# Changing a nanobody against a rhodanese-like domain

The target is a rhodanese-like domain-containing protein from Enterococcus.

Target sequence: MIKSITVHELYFVYQKKDVVILDVRKTNEYIKKHLSHSISIPITSLPAQLNNLDTKKQYYIVGASNHSAQEITSYLIENGLQATYVIDNMKLFESRELTSPL

Starting nanobody, numbered sequentially along the chain: QVQLQESGGGLVQPGGSLRLSCAASGFTFSNYWMYWVRQAPEKGLEWVSTISNSGSFTYYKDSVKGRFTVSRDNAKNTLYLQMNSLKPEDAAQYYCAKNSGLGAPGSLAGLSRGQGTQVTVSS

Structure prediction before any mutation:
Amino acid sequence: MIKSITVHELYFVYQKKDVVILDVRKTNEYIKKHLSHSISIPITSLPAQLNNLDTKKQYYIVGASNHSAQEITSYLIENGLQATYVIDNMKLFESRELTSPL
Amino acid sequence: QVQLQESGGGLVQPGGSLRLSCAASGFTFSNYWMYWVRQAPEKGLEWVSTISNSGSFTYYKDSVKGRFTVSRDNAKNTLYLQMNSLKPEDAAQYYCAKNSGLGAPGSLAGLSRGQGTQVTVSS
Repeated sequence: MIKSITVHELYFVYQKKDVVILDVRKTNEYIKKHLSHSISIPITSLPAQLNNLDTKKQYYIVGASNHSAQEITSYLIENGLQATYVIDNMKLFESRELTSPL
Repeated sequence: QVQLQESGGGLVQPGGSLRLSCAASGFTFSNYWMYWVRQAPEKGLEWVSTISNSGSFTYYKDSVKGRFTVSRDNAKNTLYLQMNSLKPEDAAQYYCAKNSGLGAPGSLAGLSRGQGTQVTVSS
């Protein structure tokens, strides 16, 4: 089934060489506050951008909800990408553990 | 084994409507994003619409936006395409498809599709 990672576990992996945090929230939500080292591809744009993703990278998916993050993770896996979603990631944006501007 | 069977095609006049259906079996339908693609004579395969596994997200080729509606019924393992305001350029063999995981990300070449159903729009 679709695997998830906790915010705590993400702290130990997000800076690894072949890891990408993919934020699929709306652009305005990303600009307001986002995880350091994350990239922004909103759900509405994702199919058009799919060929720009690297099959050799591990993607951690940040969405507006667990449901949306899980559906996008399924999509990426179906397309041959390595993906896992961050569970309850809205709590991440309520804390300072990983967030910074750029 | 994956089986996809399209139906509902036919002959319509310009401005008419058709509703395509796709019966799915051999995989857990509700776990997969589904696609509609089409092919006109002497043309390549063309993407039409995509729907997420729960149906929460839908996407359309610009030329069909506002005229076509993709939907799914996961309890019946069925994908649908409602086609309204049909135009001559919509005439094609329509295929229901799912990703096999074998092509490049975002490529139509990685899609597994059924036999298709023919849509003909009279001039």

All structures and effects on binding here are computed, not measured.

## Trp33Tyr

Trp33, in the binder's CDR1 loop, lies against target Ile72, Tyr75 and Glu78 and hydrogen-bonds to the backbone of Glu71. With tyrosine here, the mutant scores below its parent, the best design so far.

No reliable complex emerges. The smaller ring probably cannot cover the same helical surface while preserving the indole's hydrogen bond.

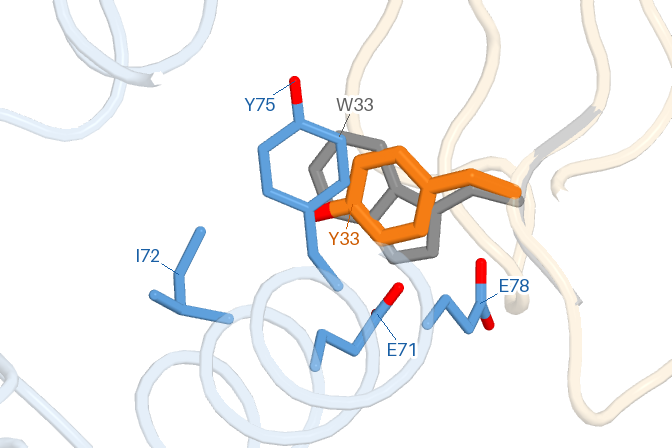
Trp33Tyr is overlaid on the parent's pose, with the old side chain gray, the new one orange, and target Glu71, Ile72, Tyr75 and Glu78 blue. Only one of the repeated predictions is pictured each time, with dashes for its possible hydrogen bonds; only those that persist from model to model count as bonds in the text.

## Tyr59Thr and Pro105Val

Tyr59 in CDR2 hydrogen-bonds to the backbone of target Ile43 and rests on Thr44 and Pro47. Pro105 in CDR3 meets target Leu50, Thr55 and Leu81. Changing them to threonine and valine is predicted to be damaging.

The mutant's placement is uncertain. Threonine lacks tyrosine's reach and valine lacks proline's backbone constraint, so either could be responsible.

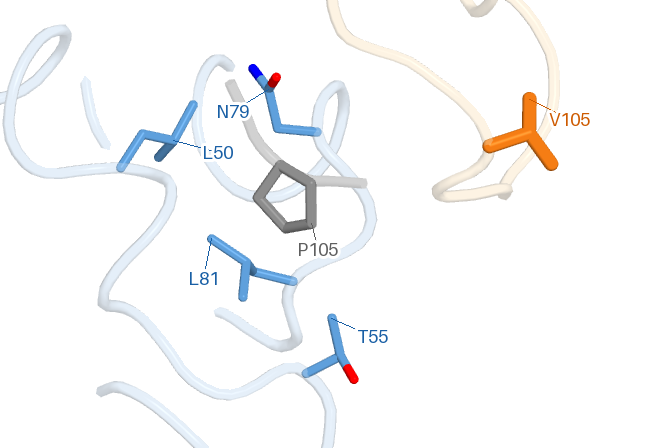
Pro105Val is superimposed on the parent's pose beside target Leu50, Thr55, Asn79 and Leu81.

## Asn53Pro

Asn53 in CDR2 contacts target Glu71, also bonding to it through the backbone. Proline here ranks better, and this mutant becomes the parent.

The proline only grazes target Glu71 and Ser74, but other contacts shift. Binder Trp33 gains a hydrogen bond to target Ser74, and binder Asn99 gains one to the backbone of Glu78. The binder also loses bonds from Asn31 to Ser74 and from Ser56 to Glu71, along with Tyr32's packing against Glu78. Proline may help by holding CDR2 in a suitable shape.

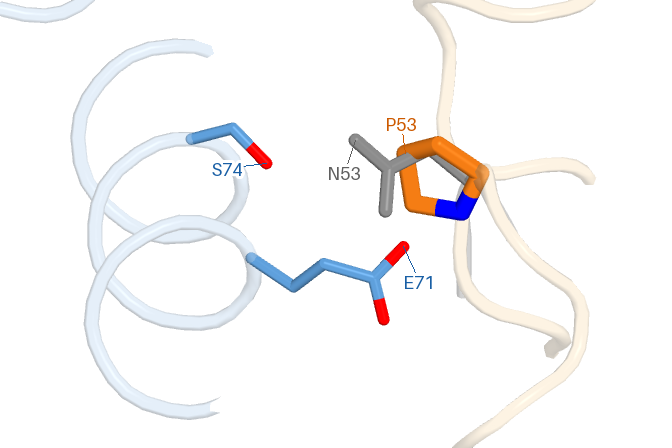
Asn53Pro is shown with target Glu71 and Ser74.

## Phe57Trp

Phe57 in CDR2 nestles against target Ile43, Ser68 and Glu71. Enlarging it to tryptophan has a strongly negative predicted effect.

The new contacts cannot be assigned with confidence. A space that suits a phenyl ring may be too tight for an indole.

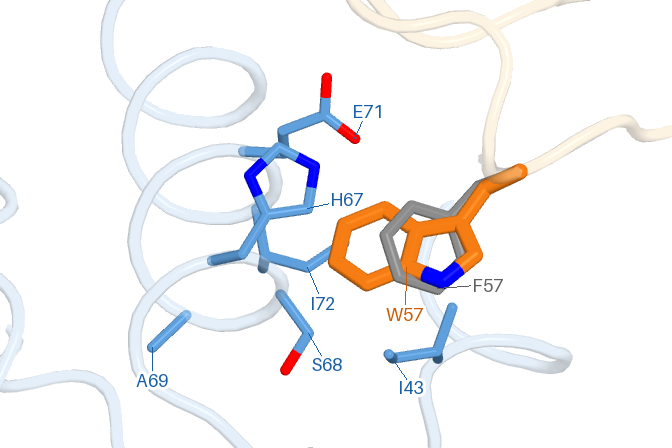
Phe57Trp is overlaid on the parent's pose among target residues including Ile43, Ser68 and Glu71.

## Pro105Arg

In the current parent, Pro105 sits against target Leu50, Thr55 and Asn79. The arginine mutant ranks worse.

Its binding geometry is unresolved, but a long, charged side chain plausibly suits this partly nonpolar patch less well than a compact ring.

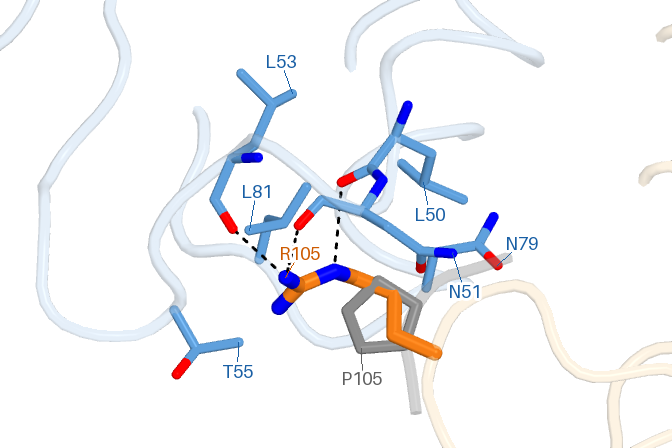
Pro105Arg appears with target residues including Leu50, Thr55, Asn79 and Leu81.

## Tyr35Phe and Ser54Gly

Tyr35 in CDR1 lightly brushes target Tyr75 and Asn79, while Ser54 in CDR2 hydrogen-bonds to target His67 and Glu71. With phenylalanine and glycine in their places, the mutant scores far below the parent.

There is no dependable structure. Both changes remove a hydroxyl, and although losing serine's bonds is a plausible cost, their effects cannot be separated.

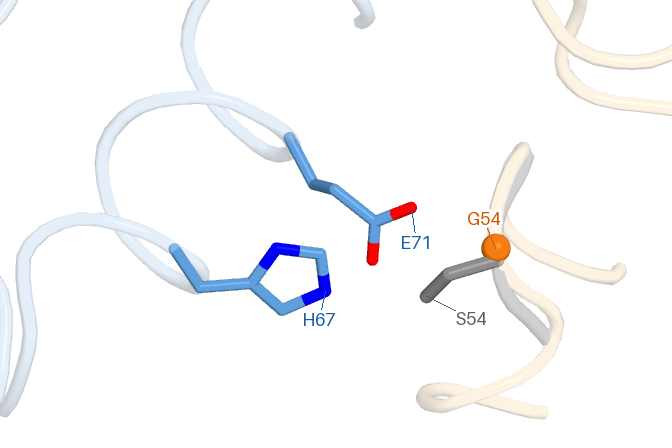
Ser54Gly is laid over the parent's pose near target His67 and Glu71.

## Ser54Asn

Binder Ser54 uses its hydroxyl to reach target His67 and Glu71, and its backbone also bonds to Glu71. Asparagine here is predicted to be highly damaging.

The complex is not confidently modelled. An amide can form hydrogen bonds too, but its extra length may put the donor and acceptor out of position.

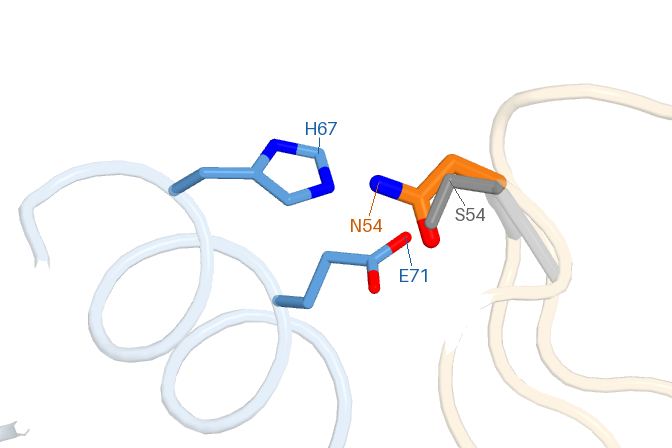
Ser54Asn is superimposed on the parent's pose with target His67 and Glu71.

## Asn99Pro

Asn99 in CDR3 lies against target Glu78, hydrogen-bonding to its backbone and to Asn79. A proline at this position ranks far worse.

No clear binding mode results. Proline has no side-chain amide to make those bonds, and its ring could also distort the base of CDR3.

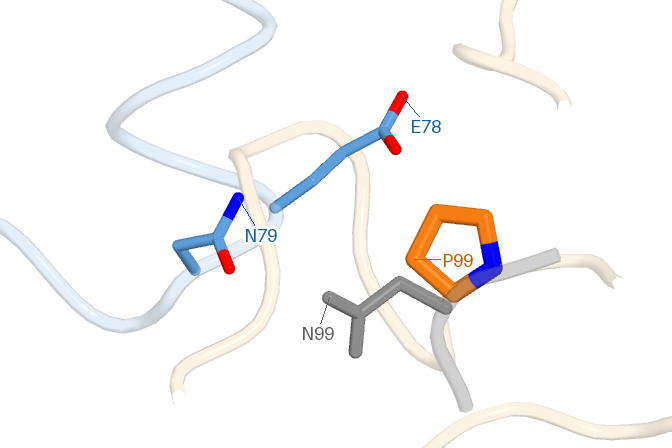
Asn99Pro is overlaid on the parent's pose beside target Glu78 and Asn79.

## Ser54His

Histidine now replaces binder Ser54, the hydrogen-bond partner of target His67 and Glu71. The predicted effect is strongly negative.

The resulting contacts are uncertain. As with asparagine, polarity alone seems insufficient, and the site probably needs serine's small size.

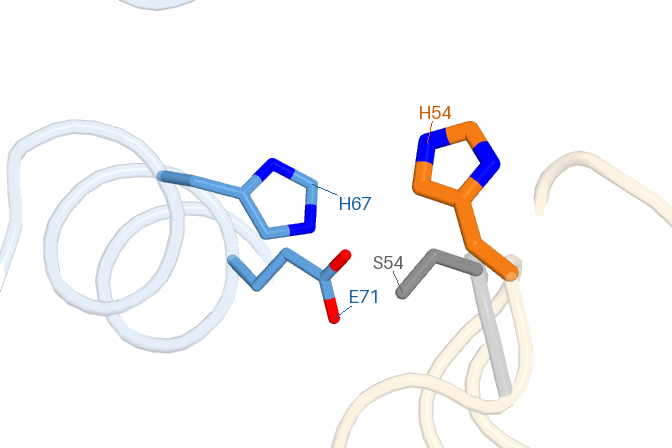
Ser54His is shown near target His67 and Glu71.

## Tyr35Thr

Binder Tyr35, in marginal contact with target Tyr75 and Asn79, becomes threonine. This mutant scores far below the parent.

It has no trustworthy pose, and tyrosine's sparse contacts do not explain so large a loss. The ring may instead support the nanobody's own loops.

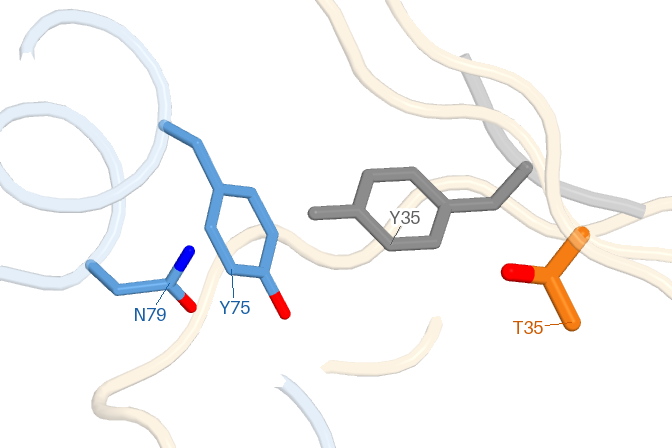
Tyr35Thr appears beside target Tyr75 and Asn79.

## Asn31Arg and Tyr32Leu

In the parent, CDR1 residues Asn31 and Tyr32 only skim target Glu78. Changing them to arginine and leucine is predicted to be advantageous, and both changes pass into the new parent.

The new residues also make little contact with Glu78, so contacts do not account for the gain. Arginine might offer longer-range attraction to the acid, but neither change can be credited alone.

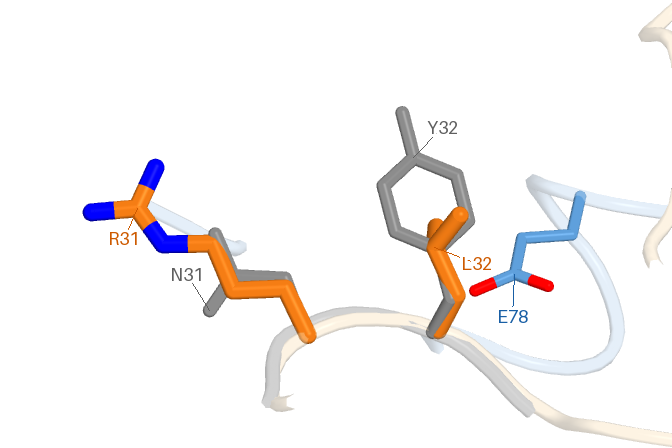
Asn31Arg and Tyr32Leu are shown with target Glu78.

## Leu32Arg and Phe57Arg

Arginines replace both binder Leu32, at the edge of target Glu78, and binder Phe57, which rests on target Ile43, Ser68 and Glu71. The mutant ranks far worse.

Its position on the target is unsettled. Losing the aromatic ring beside nonpolar Ile43 could be costly, though this pair alone cannot establish the cause.

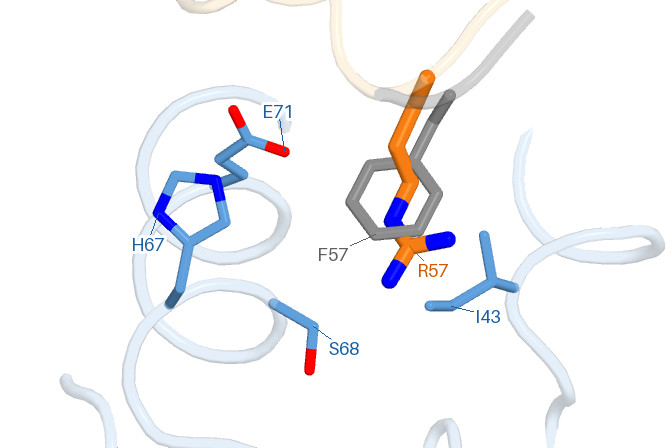
Phe57Arg is shown among target Ile43, His67, Ser68 and Glu71.

## Tyr35Trp and Ser54Gly

Binder Tyr35, just within reach of target Tyr75 and Asn79, becomes tryptophan. Binder Ser54, bonded to target His67 and Glu71, becomes glycine. Together they have a large negative predicted effect.

No convincing complex is obtained. Both glycine-containing pairs fare badly, which fits a need for serine, but position 35 is also sensitive on its own.

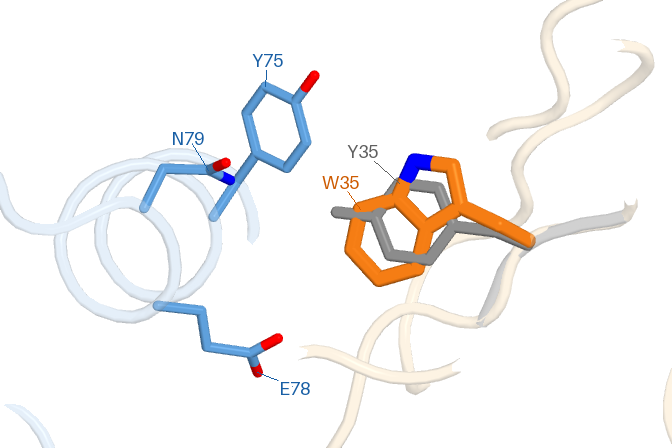
Tyr35Trp is laid over the parent's pose near target Tyr75, Glu78 and Asn79.

## Tyr35Asn and Ser56Arg

Asparagine replaces binder Tyr35, which brushes target Tyr75 and Asn79, and arginine replaces CDR2 Ser56, which hydrogen-bonds to target His67. The combination is predicted to be severely damaging.

The new interface is unresolved. Losing tyrosine might suffice, as it does with threonine, and the bulky arginine could also disrupt the His67 bond.

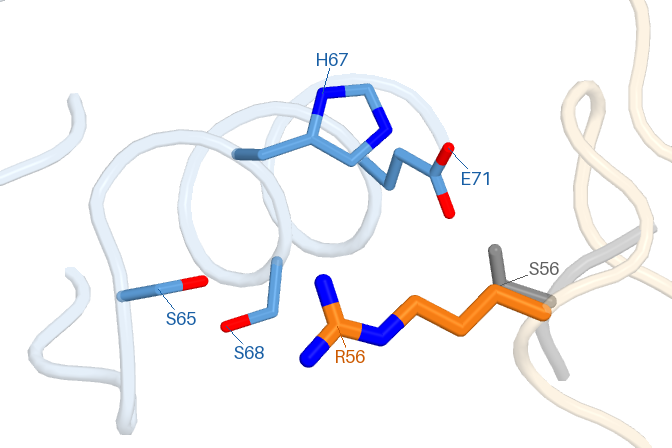
Ser56Arg appears with target Ser65, His67, Ser68 and Glu71.

## Leu32Arg

Binder Leu32 makes only glancing contact with target Glu78. With arginine here as the sole change, the mutant scores above the parent and replaces it.

Arg32 lies along Glu78 and forms a salt bridge with it, the likely source of the gain. This also points to Phe57Arg as the harmful change in the earlier double-arginine mutant, which shares the same parent.

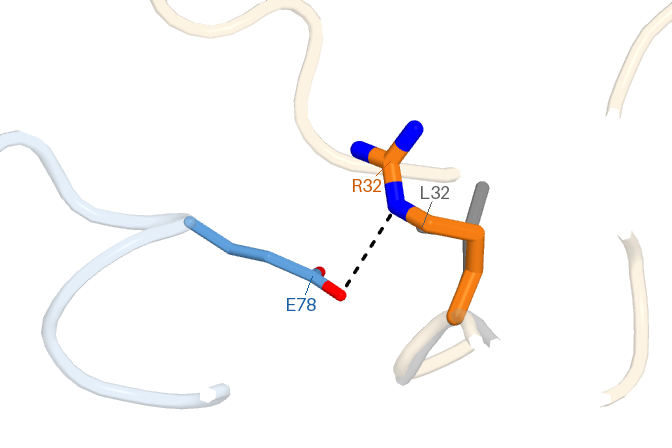
Leu32Arg is shown beside target Glu78.

## Pro53Glu

Binder Pro53 lightly touches target Glu71 and Ser74. The predicted effect of glutamate here is negative.

Glu53 hydrogen-bonds to Ser74 but brings its charge close to target Glu71 and Glu78. The binder loses bonds from Trp33 to Ser74, Ser56 to His67, and Asn99 to the Glu78 backbone. Repulsion, perhaps with a looser loop, appears to outweigh the added bond.

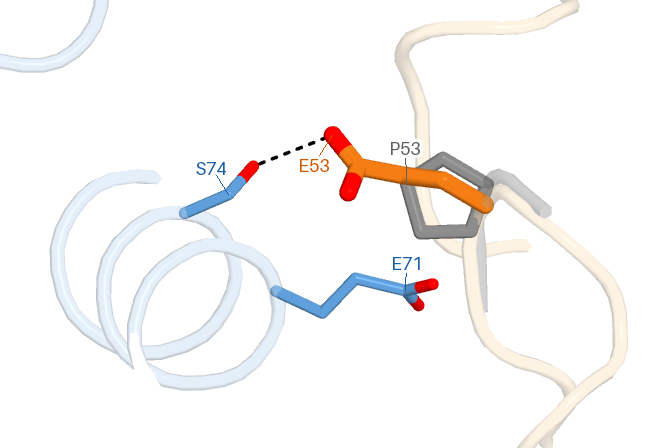
Pro53Glu appears with target Glu71 and Ser74.

## Trp33Arg

Binder Trp33 now spans target Glu71, Ile72, Tyr75 and Glu78, with hydrogen bonds to Ser74, Glu78 and the Glu71 backbone. Its arginine mutant ranks far worse.

No reliable arrangement is predicted. Even with acids nearby, positive charge seems unable to replace the broad indole, consistent with the tyrosine result.

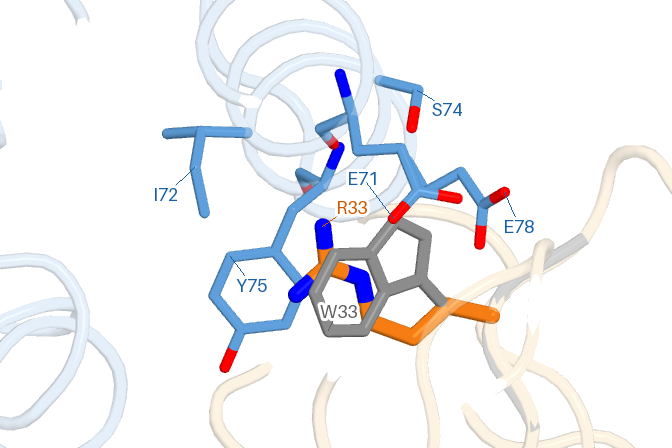
Trp33Arg is overlaid on the parent's pose with target Glu71, Ile72, Ser74, Tyr75 and Glu78.

## The final design and what the target favors

The best design is the Leu32Arg mutant, which differs from the start by Asn31Arg, Tyr32Arg and Asn53Pro. It scores far above the start, and its interface is predicted with moderate confidence.

Final sequence: QVQLQESGGGLVQPGGSLRLSCAASGFTFSRRWMYWVRQAPEKGLEWVSTISPSGSFTYYKDSVKGRFTVSRDNAKNTLYLQMNSLKPEDAAQYYCAKNSGLGAPGSLAGLSRGQGTQVTVSS

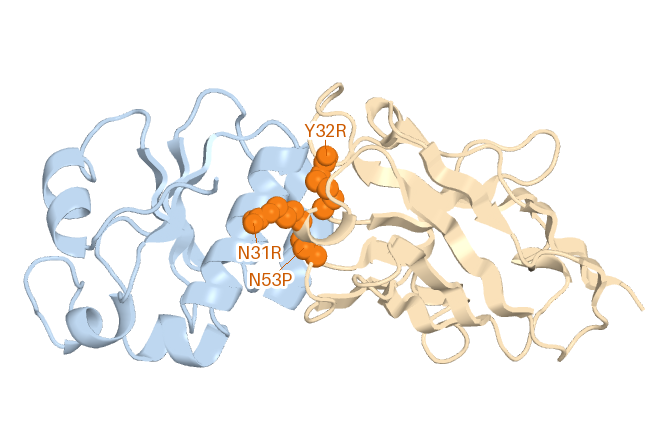
The final complex shows the target in pale blue and the binder in pale orange, with side chains that differ from the start as orange spheres.

The predictions favor well-fitted aromatic rings against the target's helices: binder Trp33 over Ile72 and Tyr75, and binder Phe57 beside Ile43 and Ser68. Small hydroxyl side chains at binder positions 52, 54 and 56 serve target Glu71 and His67, with the clearest evidence for Ser54. Binder Asn99 supplies an amide for target Glu78 and Asn79. The binder's compact Pro105 and aromatic Tyr59 extend the packing, although Tyr59 is never changed alone.

Near the target's glutamates, the predictions prefer a positive arginine at binder position 32 and a rigid, neutral proline at 53, while Arg31's own contribution remains unknown. They argue against an acid at 53, larger residues at 54, proline at 99, and arginine in place of the rings at 33, 57 or 105. They also favor keeping binder Tyr35, which seems to matter despite scarcely reaching the target.